A nanobody against the heat shock protein HspQ

HspQ is a small bacterial heat shock protein. The site considered here combined strand residues, several of them aromatic, with neighbouring loops and helices bearing polar and acidic side chains.

The target sequence was: MIFHLGQIVEHVRFGYRGVVYHCDEEFSLTEEWYDEMAKSKPPKNKPWYGVLVHGSNSATYVAQRHLTLSRNKSRIEHPDVVYYFDEFDGFEYRPRQLN

The starting nanobody sequence was: QVQLVESGGGLVQAGGSLTLSCVASGRTSSIFAMGWFRQAPGKEREFVAAIDVVFGRTNYADSVKGRFTISRDDAKNTVYLQMNSLKPEETAVYYCAANLRFTSVRYAENYDYWGQGTQVTVSS

The two are predicted to dock like this:
């Protein structure tokens, strides 16, 4: 895996920024989702990430090859950030410890 | 197409407990998450709890955390909401909802399918 929880990333095609809040070593959703939503057919046997999308209340599930680290390290505006992260150090977020 | 049917609502005394059930049918293999929302008269529908069925993660509104538990029975395509220590202000119609897309689970606009609702009344 290239990315980890709390990293600020950018989608290479659509340009949106977000914070990684979920990491899978391989595609972990259903075949129906893949057939409907993953039009470019990215490899399933590589990492996929959940991303809280900056400026929205939405999230995306994105193949590793479609993400890069964002050069813009500004905070992510998303109402769920407080539920997943408890600190921001100026370039990335710290995941909350789950009990 | 996904259909959702809630049950388990009713009248309960403050401090009491209820368990709500939501049975999903139809194309249930494509469900990403199921959740519970509630709406009291004259108020906006609010998030209560959600479980993503792929990863098993649970999310709760702050007002119910520690008192409510969401769970899923995979074999029955059923989601449960165990509600303990109920308060009168929790009187509302409780709705089951499901989405097929990966997205944030706390927001009603992210859900594609809704049940008819079940009334919960908590008397003081």
């Amino acid at each position: 895996m290239i990315f980890h929880l709390g990293q600020i990333v950018e989608h290479v095609r659509f340009g949106y920024r977000g914070v990684v809040y979920h990491c899978d070593e391989e595609f972990s959703l259903t075949e129906e989702w893949y057939d409907e939503m993953a039009k470019s057919k990215p490899p399933k046997n590589k990492p996929w990430y959940g991303v809280l999308v900056h400026g929205s209340n939405s999230a995306t599930y994105v193949a590793q090859r479609h993400l890069t680290l964002s050069r813009n390290k500004s905070r992510i505006e998303h109402p769920d950030v407080v539920y997943y992260f408890d600190e921001f150090d100026g370039f990335e977020y710290r995941p909350r410890q789950l009990n | 197409q996904v259909q959702l049917v809630e049950s388990g609502g009713g009248l309960v005394q403050a401090g009491g407990s209820l368990t709500l059930s939501c049975v999903a049918s139809g194309r249930t293999s494509s469900i990403f998450a199921m959740g519970w929302f509630r709406q009291a008269p004259g108020k906006e529908r609010e998030f209560v709890a959600a479980i993503d069925v792929v990863f098993g993660r649970t999310n709760y509104a702050d007002s119910v955390k520690g008192r409510f538990t969401i769970s899923r029975d995979d074999a029955k395509n059923t989601v449960y909401l165990q509600m303990n220590s109920l308060k009168p202000e929790e009187t509302a119609v409780y709705y089951c909802a499901a989405n097929l897309r990966f997205t944030s689970v706390r927001y009603a606009e992210n859900y594609d399918y809704w049940g008819q609702g079940t009334q919960v009344t908590v008397s003081s």

Residues are numbered sequentially along each chain, without an antibody numbering scheme. All structures and binding outcomes were computed, not measured.

The first step combined V54N and F55L in CDR2 with S104T in CDR3, and the predicted effect was positive. Asn54 only grazed the target's Leu29, against which valine had packed, while Leu55 kept the contact with His22 but lost that with Leu29. Thr104 retained a hydrogen bond to the backbone of the target's Asn57, and traded those to His78 and Asp80 for packing against Ser58 and Asp80. Its extra methyl group may have improved the fit, although no single mutation could be credited. This variant became the current lead.

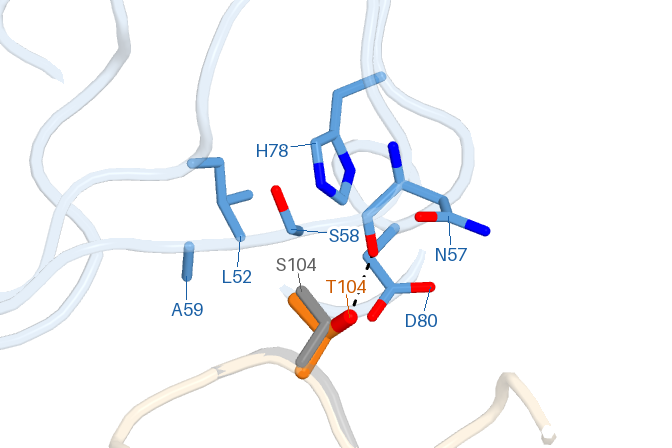
S104T is shown near the target's Asn57, Ser58, His78 and Asp80, with the old side chain gray, the new one orange and target residues blue. Only one of the repeated predictions is pictured each time, with dashes for its possible hydrogen bonds; the text follows the consensus of the predictions, so the two can differ.

The next step introduced F32Y in CDR1, V53L in CDR2 and F102V in CDR3, which together were expected to reduce affinity sharply. No reliable binding arrangement emerged. The binder's Phe32 and Val53 had made no stable target contact, whereas Phe102 had lain against the target's Tyr21, His22, Leu29, Gly50, Ala59, Thr60 and Tyr61. Valine was probably too small for that broad, largely nonpolar surface, but its effect was not isolated.

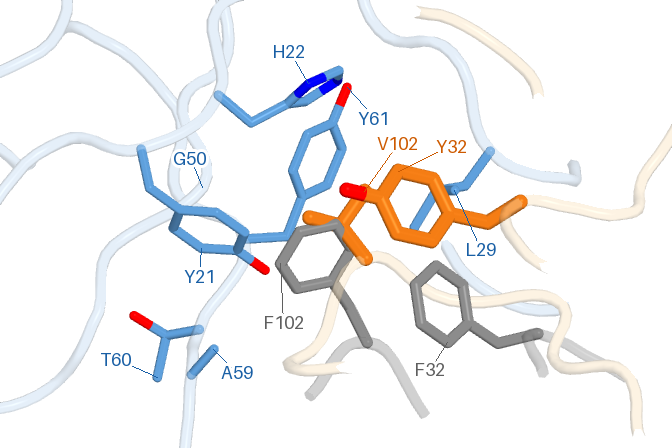
F102V and F32Y are shown with target residues including Tyr21, Leu29 and Tyr61.

For Y107F in CDR3, the predicted effect was negative. Phenylalanine still packed against the target's Asn57 and Pro79, but both the packing and the hydrogen bond with Asp80 disappeared, as did the contact of the binder's Thr104 with Ser58. Since only a hydroxyl had been removed, its pairing with the carboxylate appeared to matter.

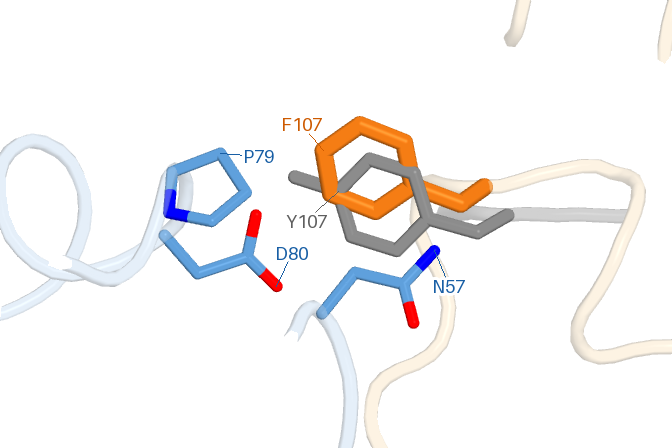
Y107F is shown beside the target's Asn57, Pro79 and Asp80.

Three CDR3 mutations, F102R, T104I and N110L, had a strongly negative predicted effect. The complex could not be modelled with confidence. Arginine brought charge to the position of the nonpolar ring, while isoleucine and leucine replaced polar residues that had hydrogen-bonded to the backbone of the target's Asn57. Any of these changes could have been responsible.

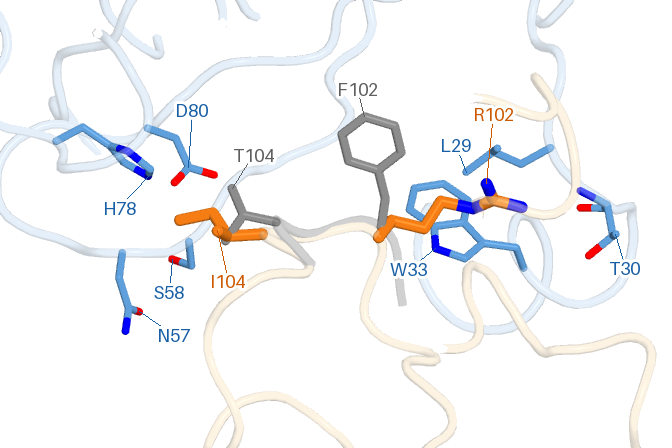
F102R and T104I are laid onto the earlier design's pose, near the target's Leu29, Asn57, Ser58 and Asp80.

On its own, F102M was expected to reduce affinity greatly. Methionine reached the target's His22, Leu29 and Tyr61 but lost Tyr21, Gly50, Ala59 and Thr60. The nanobody shifted, and its Thr103 and Thr104 lost their hydrogen bonds to the target backbone. New bonds from the binder's Arg57 to the Tyr21 backbone and from Thr104 to Asp80 did not compensate. A flexible hydrophobic chain was evidently a poor substitute for a flat ring.

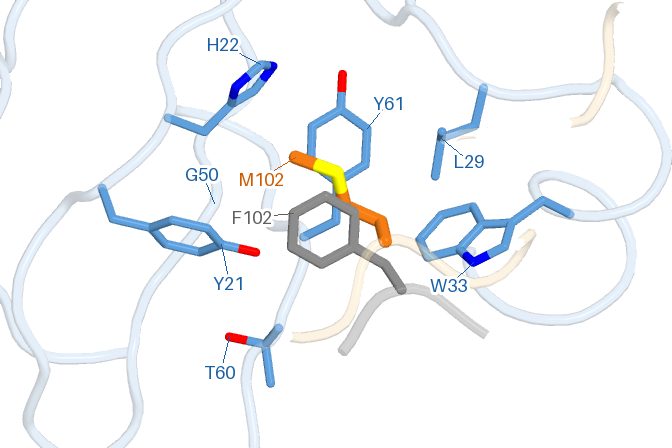
F102M is shown among the target's Tyr21, His22, Leu29 and Tyr61.

With Y107L, the predicted effect was strongly negative. Leucine kept the packing on the target's Asn57 and Pro79 but lost Asp80. The binder's Thr104 gained a hydrogen bond to Asp80 while losing its hold on Asn57 and Ser58, and its Arg57 left the target's Tyr84. A new contact between the binder's Phe32 and the target's Trp33 did not offset this. The larger penalty than with phenylalanine suggested that the ring contributed as well as the hydroxyl.

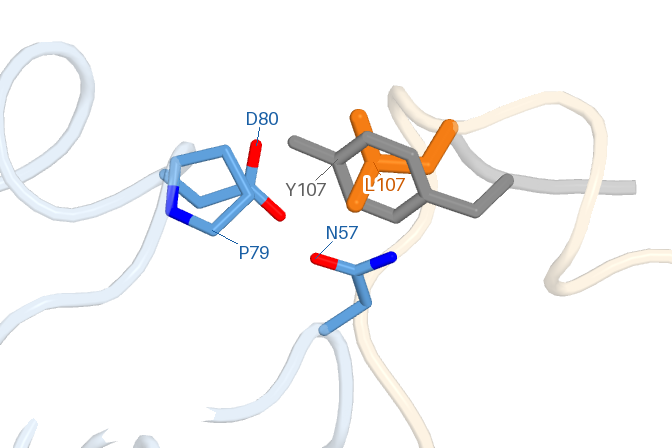
Y107L is shown with the target's Asn57, Pro79 and Asp80.

A step combining N54S, R57H and R106K was expected to reduce affinity substantially. It gave no dependable model of the complex. In the current lead, Asn54 was peripheral, Arg57 packed against and hydrogen-bonded to the target's Tyr84, and Arg106 lay on Tyr83. Arginine's flat guanidinium group suits aromatic partners, and histidine lacks its reach and lysine its shape, but the individual costs remained unknown.

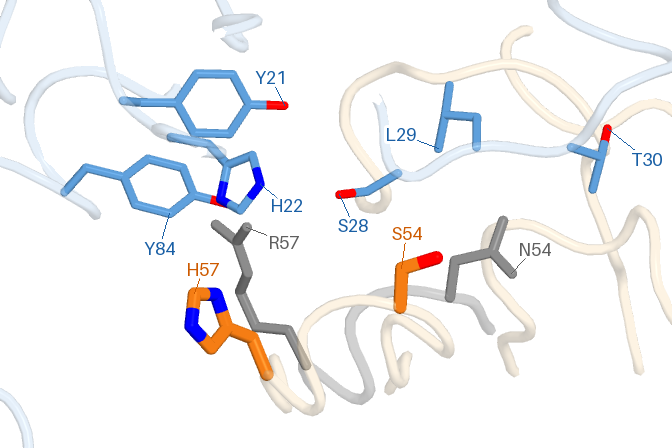
R57H and N54S are shown with target residues including His22, Leu29, Thr30 and Tyr84.

When V53L was tried alone, the predicted effect was positive. Neither valine nor leucine made a lasting contact with the target, but the binder's Phe32 now packed against the target's Leu29 and Trp33. The benefit was presumably indirect, perhaps through an adjustment of the loops. The mutation joined the current lead, and its earlier appearance alongside F32Y and F102V showed how a combination could conceal a useful change.

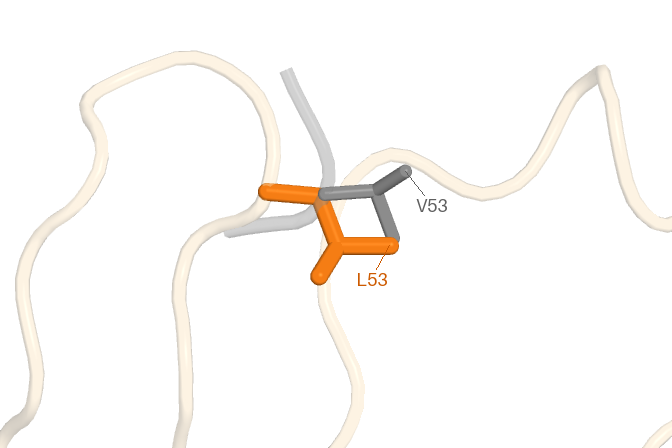
V53L is shown, with no target residue close enough to be drawn.

Y107P was expected to reduce affinity severely. No credible bound arrangement was found. Proline offered neither the aromatic ring nor the hydroxyl with which tyrosine had engaged the target's Asn57, Pro79 and Asp80, and its constrained backbone may also have distorted CDR3.

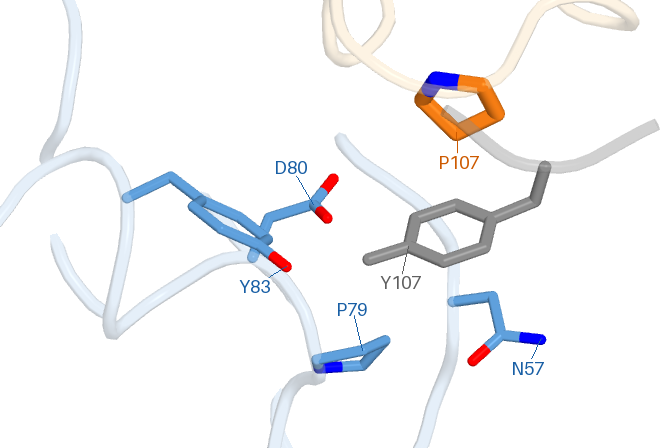
Y107P is shown near the target's Asn57, Pro79, Asp80 and Tyr83.

For L55F, R106P and E109Q together, the predicted effect was strongly negative. The nanobody's placement became uncertain. Leu55 had packed on the target's Tyr21 and His22, Arg106 had rested on Tyr83, and Glu109 had hydrogen-bonded to Asn57. Phenylalanine had occupied position 55 in the starting design and glutamine can still form hydrogen bonds, so proline was the likeliest cause, though an unproven one.

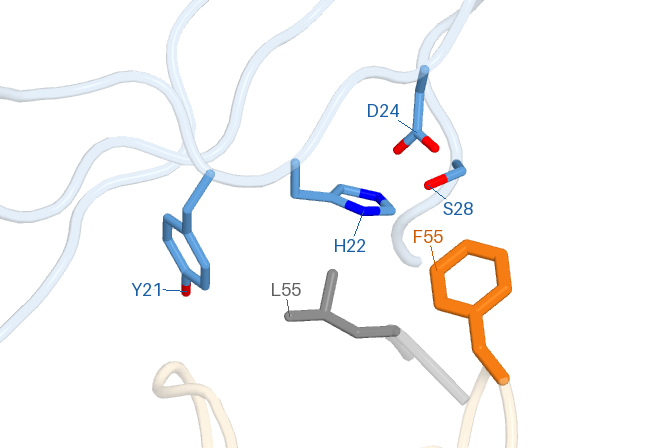
L55F is laid onto the earlier design's pose, beside the target's Tyr21 and His22.

The mutation F32S was expected to enhance affinity. Serine gave up the packing on the target's Leu29 and Trp33 and made no steady contact of its own, while the binder's Arg27 gained a salt bridge to the target's Glu36. Removing the bulky ring may have let CDR1 settle more favorably against the acidic helix. Ser32 was carried into the current lead.

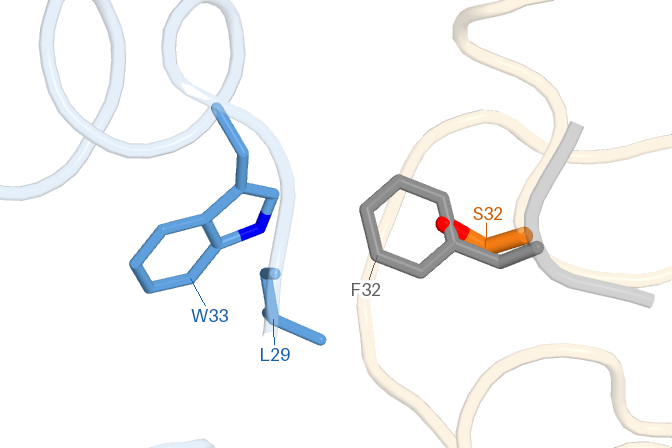
F32S is shown near the target's Leu29 and Trp33.

F102Y left predicted affinity essentially unchanged. Tyrosine preserved the packing of phenylalanine and added a hydrogen bond to the target's Tyr21. Elsewhere, the binder's Leu55 gained contact with Tyr84, and its Arg27 lost the salt bridge to Glu36. The ring seemed to be the important feature, with the hydroxyl merely tolerated, and the current lead kept Phe102.

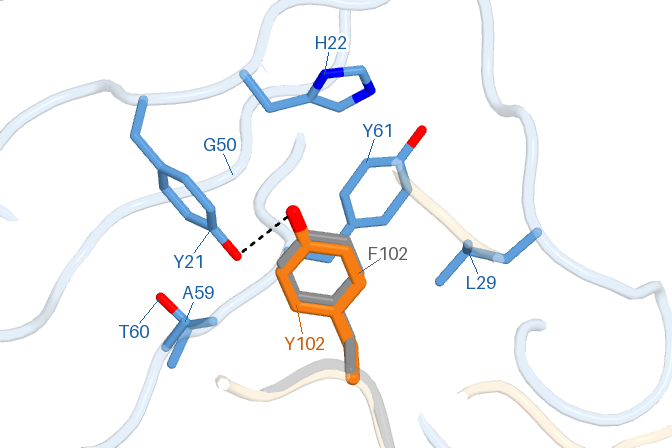
F102Y is shown with target residues including Tyr21, Leu29, Ala59 and Tyr61.

For S29R in CDR1, the predicted effect was neutral. Serine had only brushed the target's Thr30 and Glu32, and arginine brushed Thr30 without forming a salt bridge. Added contacts of the binder's Leu55 with Tyr84 and Phe102 with His22 brought no net gain. A positive charge near an acidic residue was apparently not enough, and the mutation was not retained.

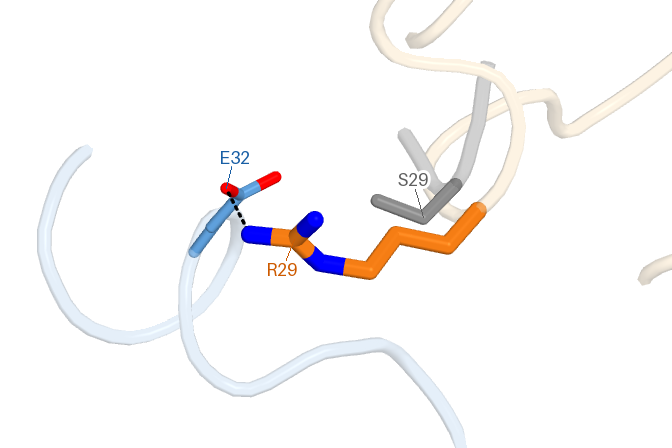
S29R is shown near the target's Glu32.

F102M was then tried in the updated current lead, where its predicted effect was again strongly negative. Methionine touched the target's His22, Leu29 and Tyr61 but lost Tyr21, Gly50, Ala59 and Thr60, and the binder's Arg27 parted from Glu36. The preference for a ring thus appeared to survive the changes in CDR1 and CDR2.

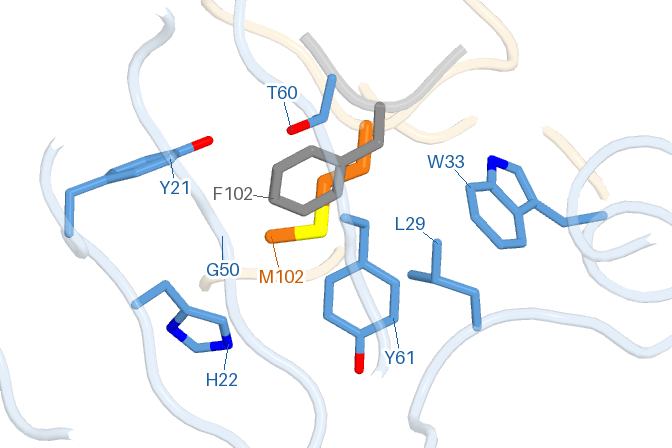
F102M is shown with the target's Tyr21, His22, Leu29, Gly50, Thr60 and Tyr61.

Together, L55Y, F102V and R106K were expected to reduce affinity by a wide margin. The model offered no trustworthy placement. The mutations altered the packing on the target's Tyr21 and His22, the broad contact extending to Tyr61, and the contact with Tyr83, respectively. Given the methionine results, loss of the Phe102 ring was a plausible explanation, although the other changes could have contributed.

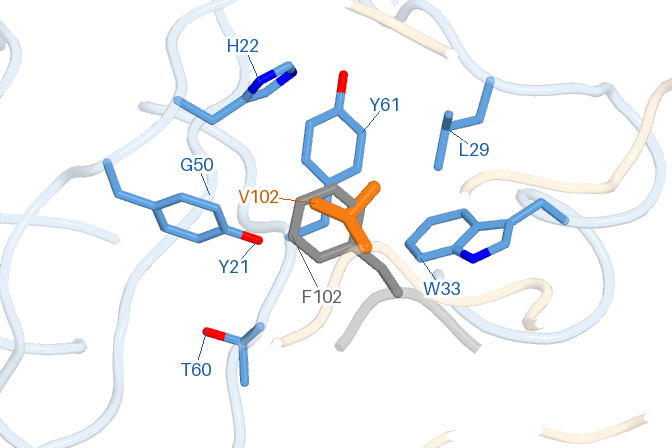
F102V is shown among target residues including Tyr21, Leu29 and Tyr61.

A step with S29A, S30G and R106S had a large negative predicted effect. It too yielded no well-defined complex. The binder's Ser29 had been marginal, but glycine removed the side chain of Ser30, which had hydrogen-bonded to the target's Glu32, and serine was probably too short to replace Arg106 against Tyr83. These effects could not be separated.

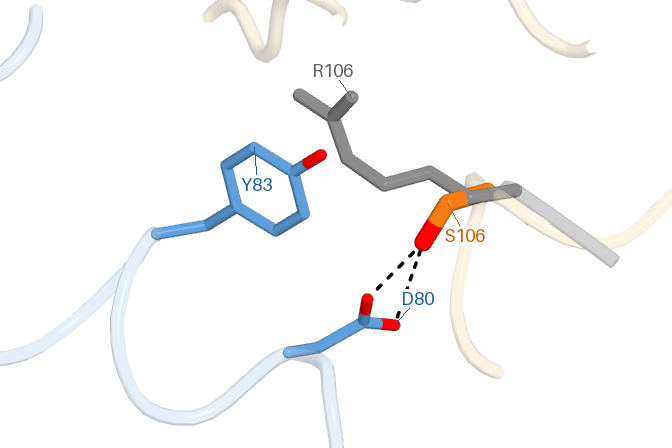
R106S is shown near the target's Asp80 and Tyr83.

The best design overall carried F32S, V53L, V54N, F55L and S104T. Its interface was modelled with confidence, and its predicted binding was far better than that of the starting nanobody.

Its sequence was: QVQLVESGGGLVQAGGSLTLSCVASGRTSSISAMGWFRQAPGKEREFVAAIDLNLGRTNYADSVKGRFTISRDDAKNTVYLQMNSLKPEETAVYYCAANLRFTTVRYAENYDYWGQGTQVTVSS

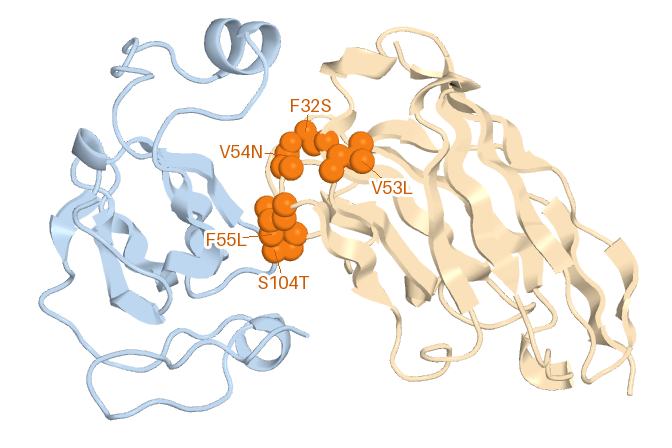
The final complex is shown with the target pale blue, the binder pale orange and the side chains that differ from the start as orange spheres.

The predictions favored an interface carried by two aromatic residues in CDR3. Binder position 102 needed phenylalanine or tyrosine against the target surface formed by Tyr21, Leu29, Gly50 and Ala59 to Tyr61. Position 107 needed tyrosine, with its ring on Asn57 and Pro79 and its hydroxyl available to Asp80. Around them, the binder's Thr103, Thr104, Glu109 and Asn110 supplied hydrogen bonds to the target's Ala59 and Asn57, mostly through the target backbone.

At the edges, the predictions favored a small serine at binder position 32 and leucine at 53, neither in steady contact with the target. The best model also placed the binder's Arg27 against the target's Glu32 and Glu36, Ser30 against Glu32, Asn54 on Leu29, Leu55 on Tyr21 and His22, and Arg57 and Arg106 on Tyr84 and Tyr83, although none of these was tested alone. The changes to avoid were nonaromatic residues at 102, loss of the hydroxyl or ring at 107 and, less certainly, replacement of Arg106.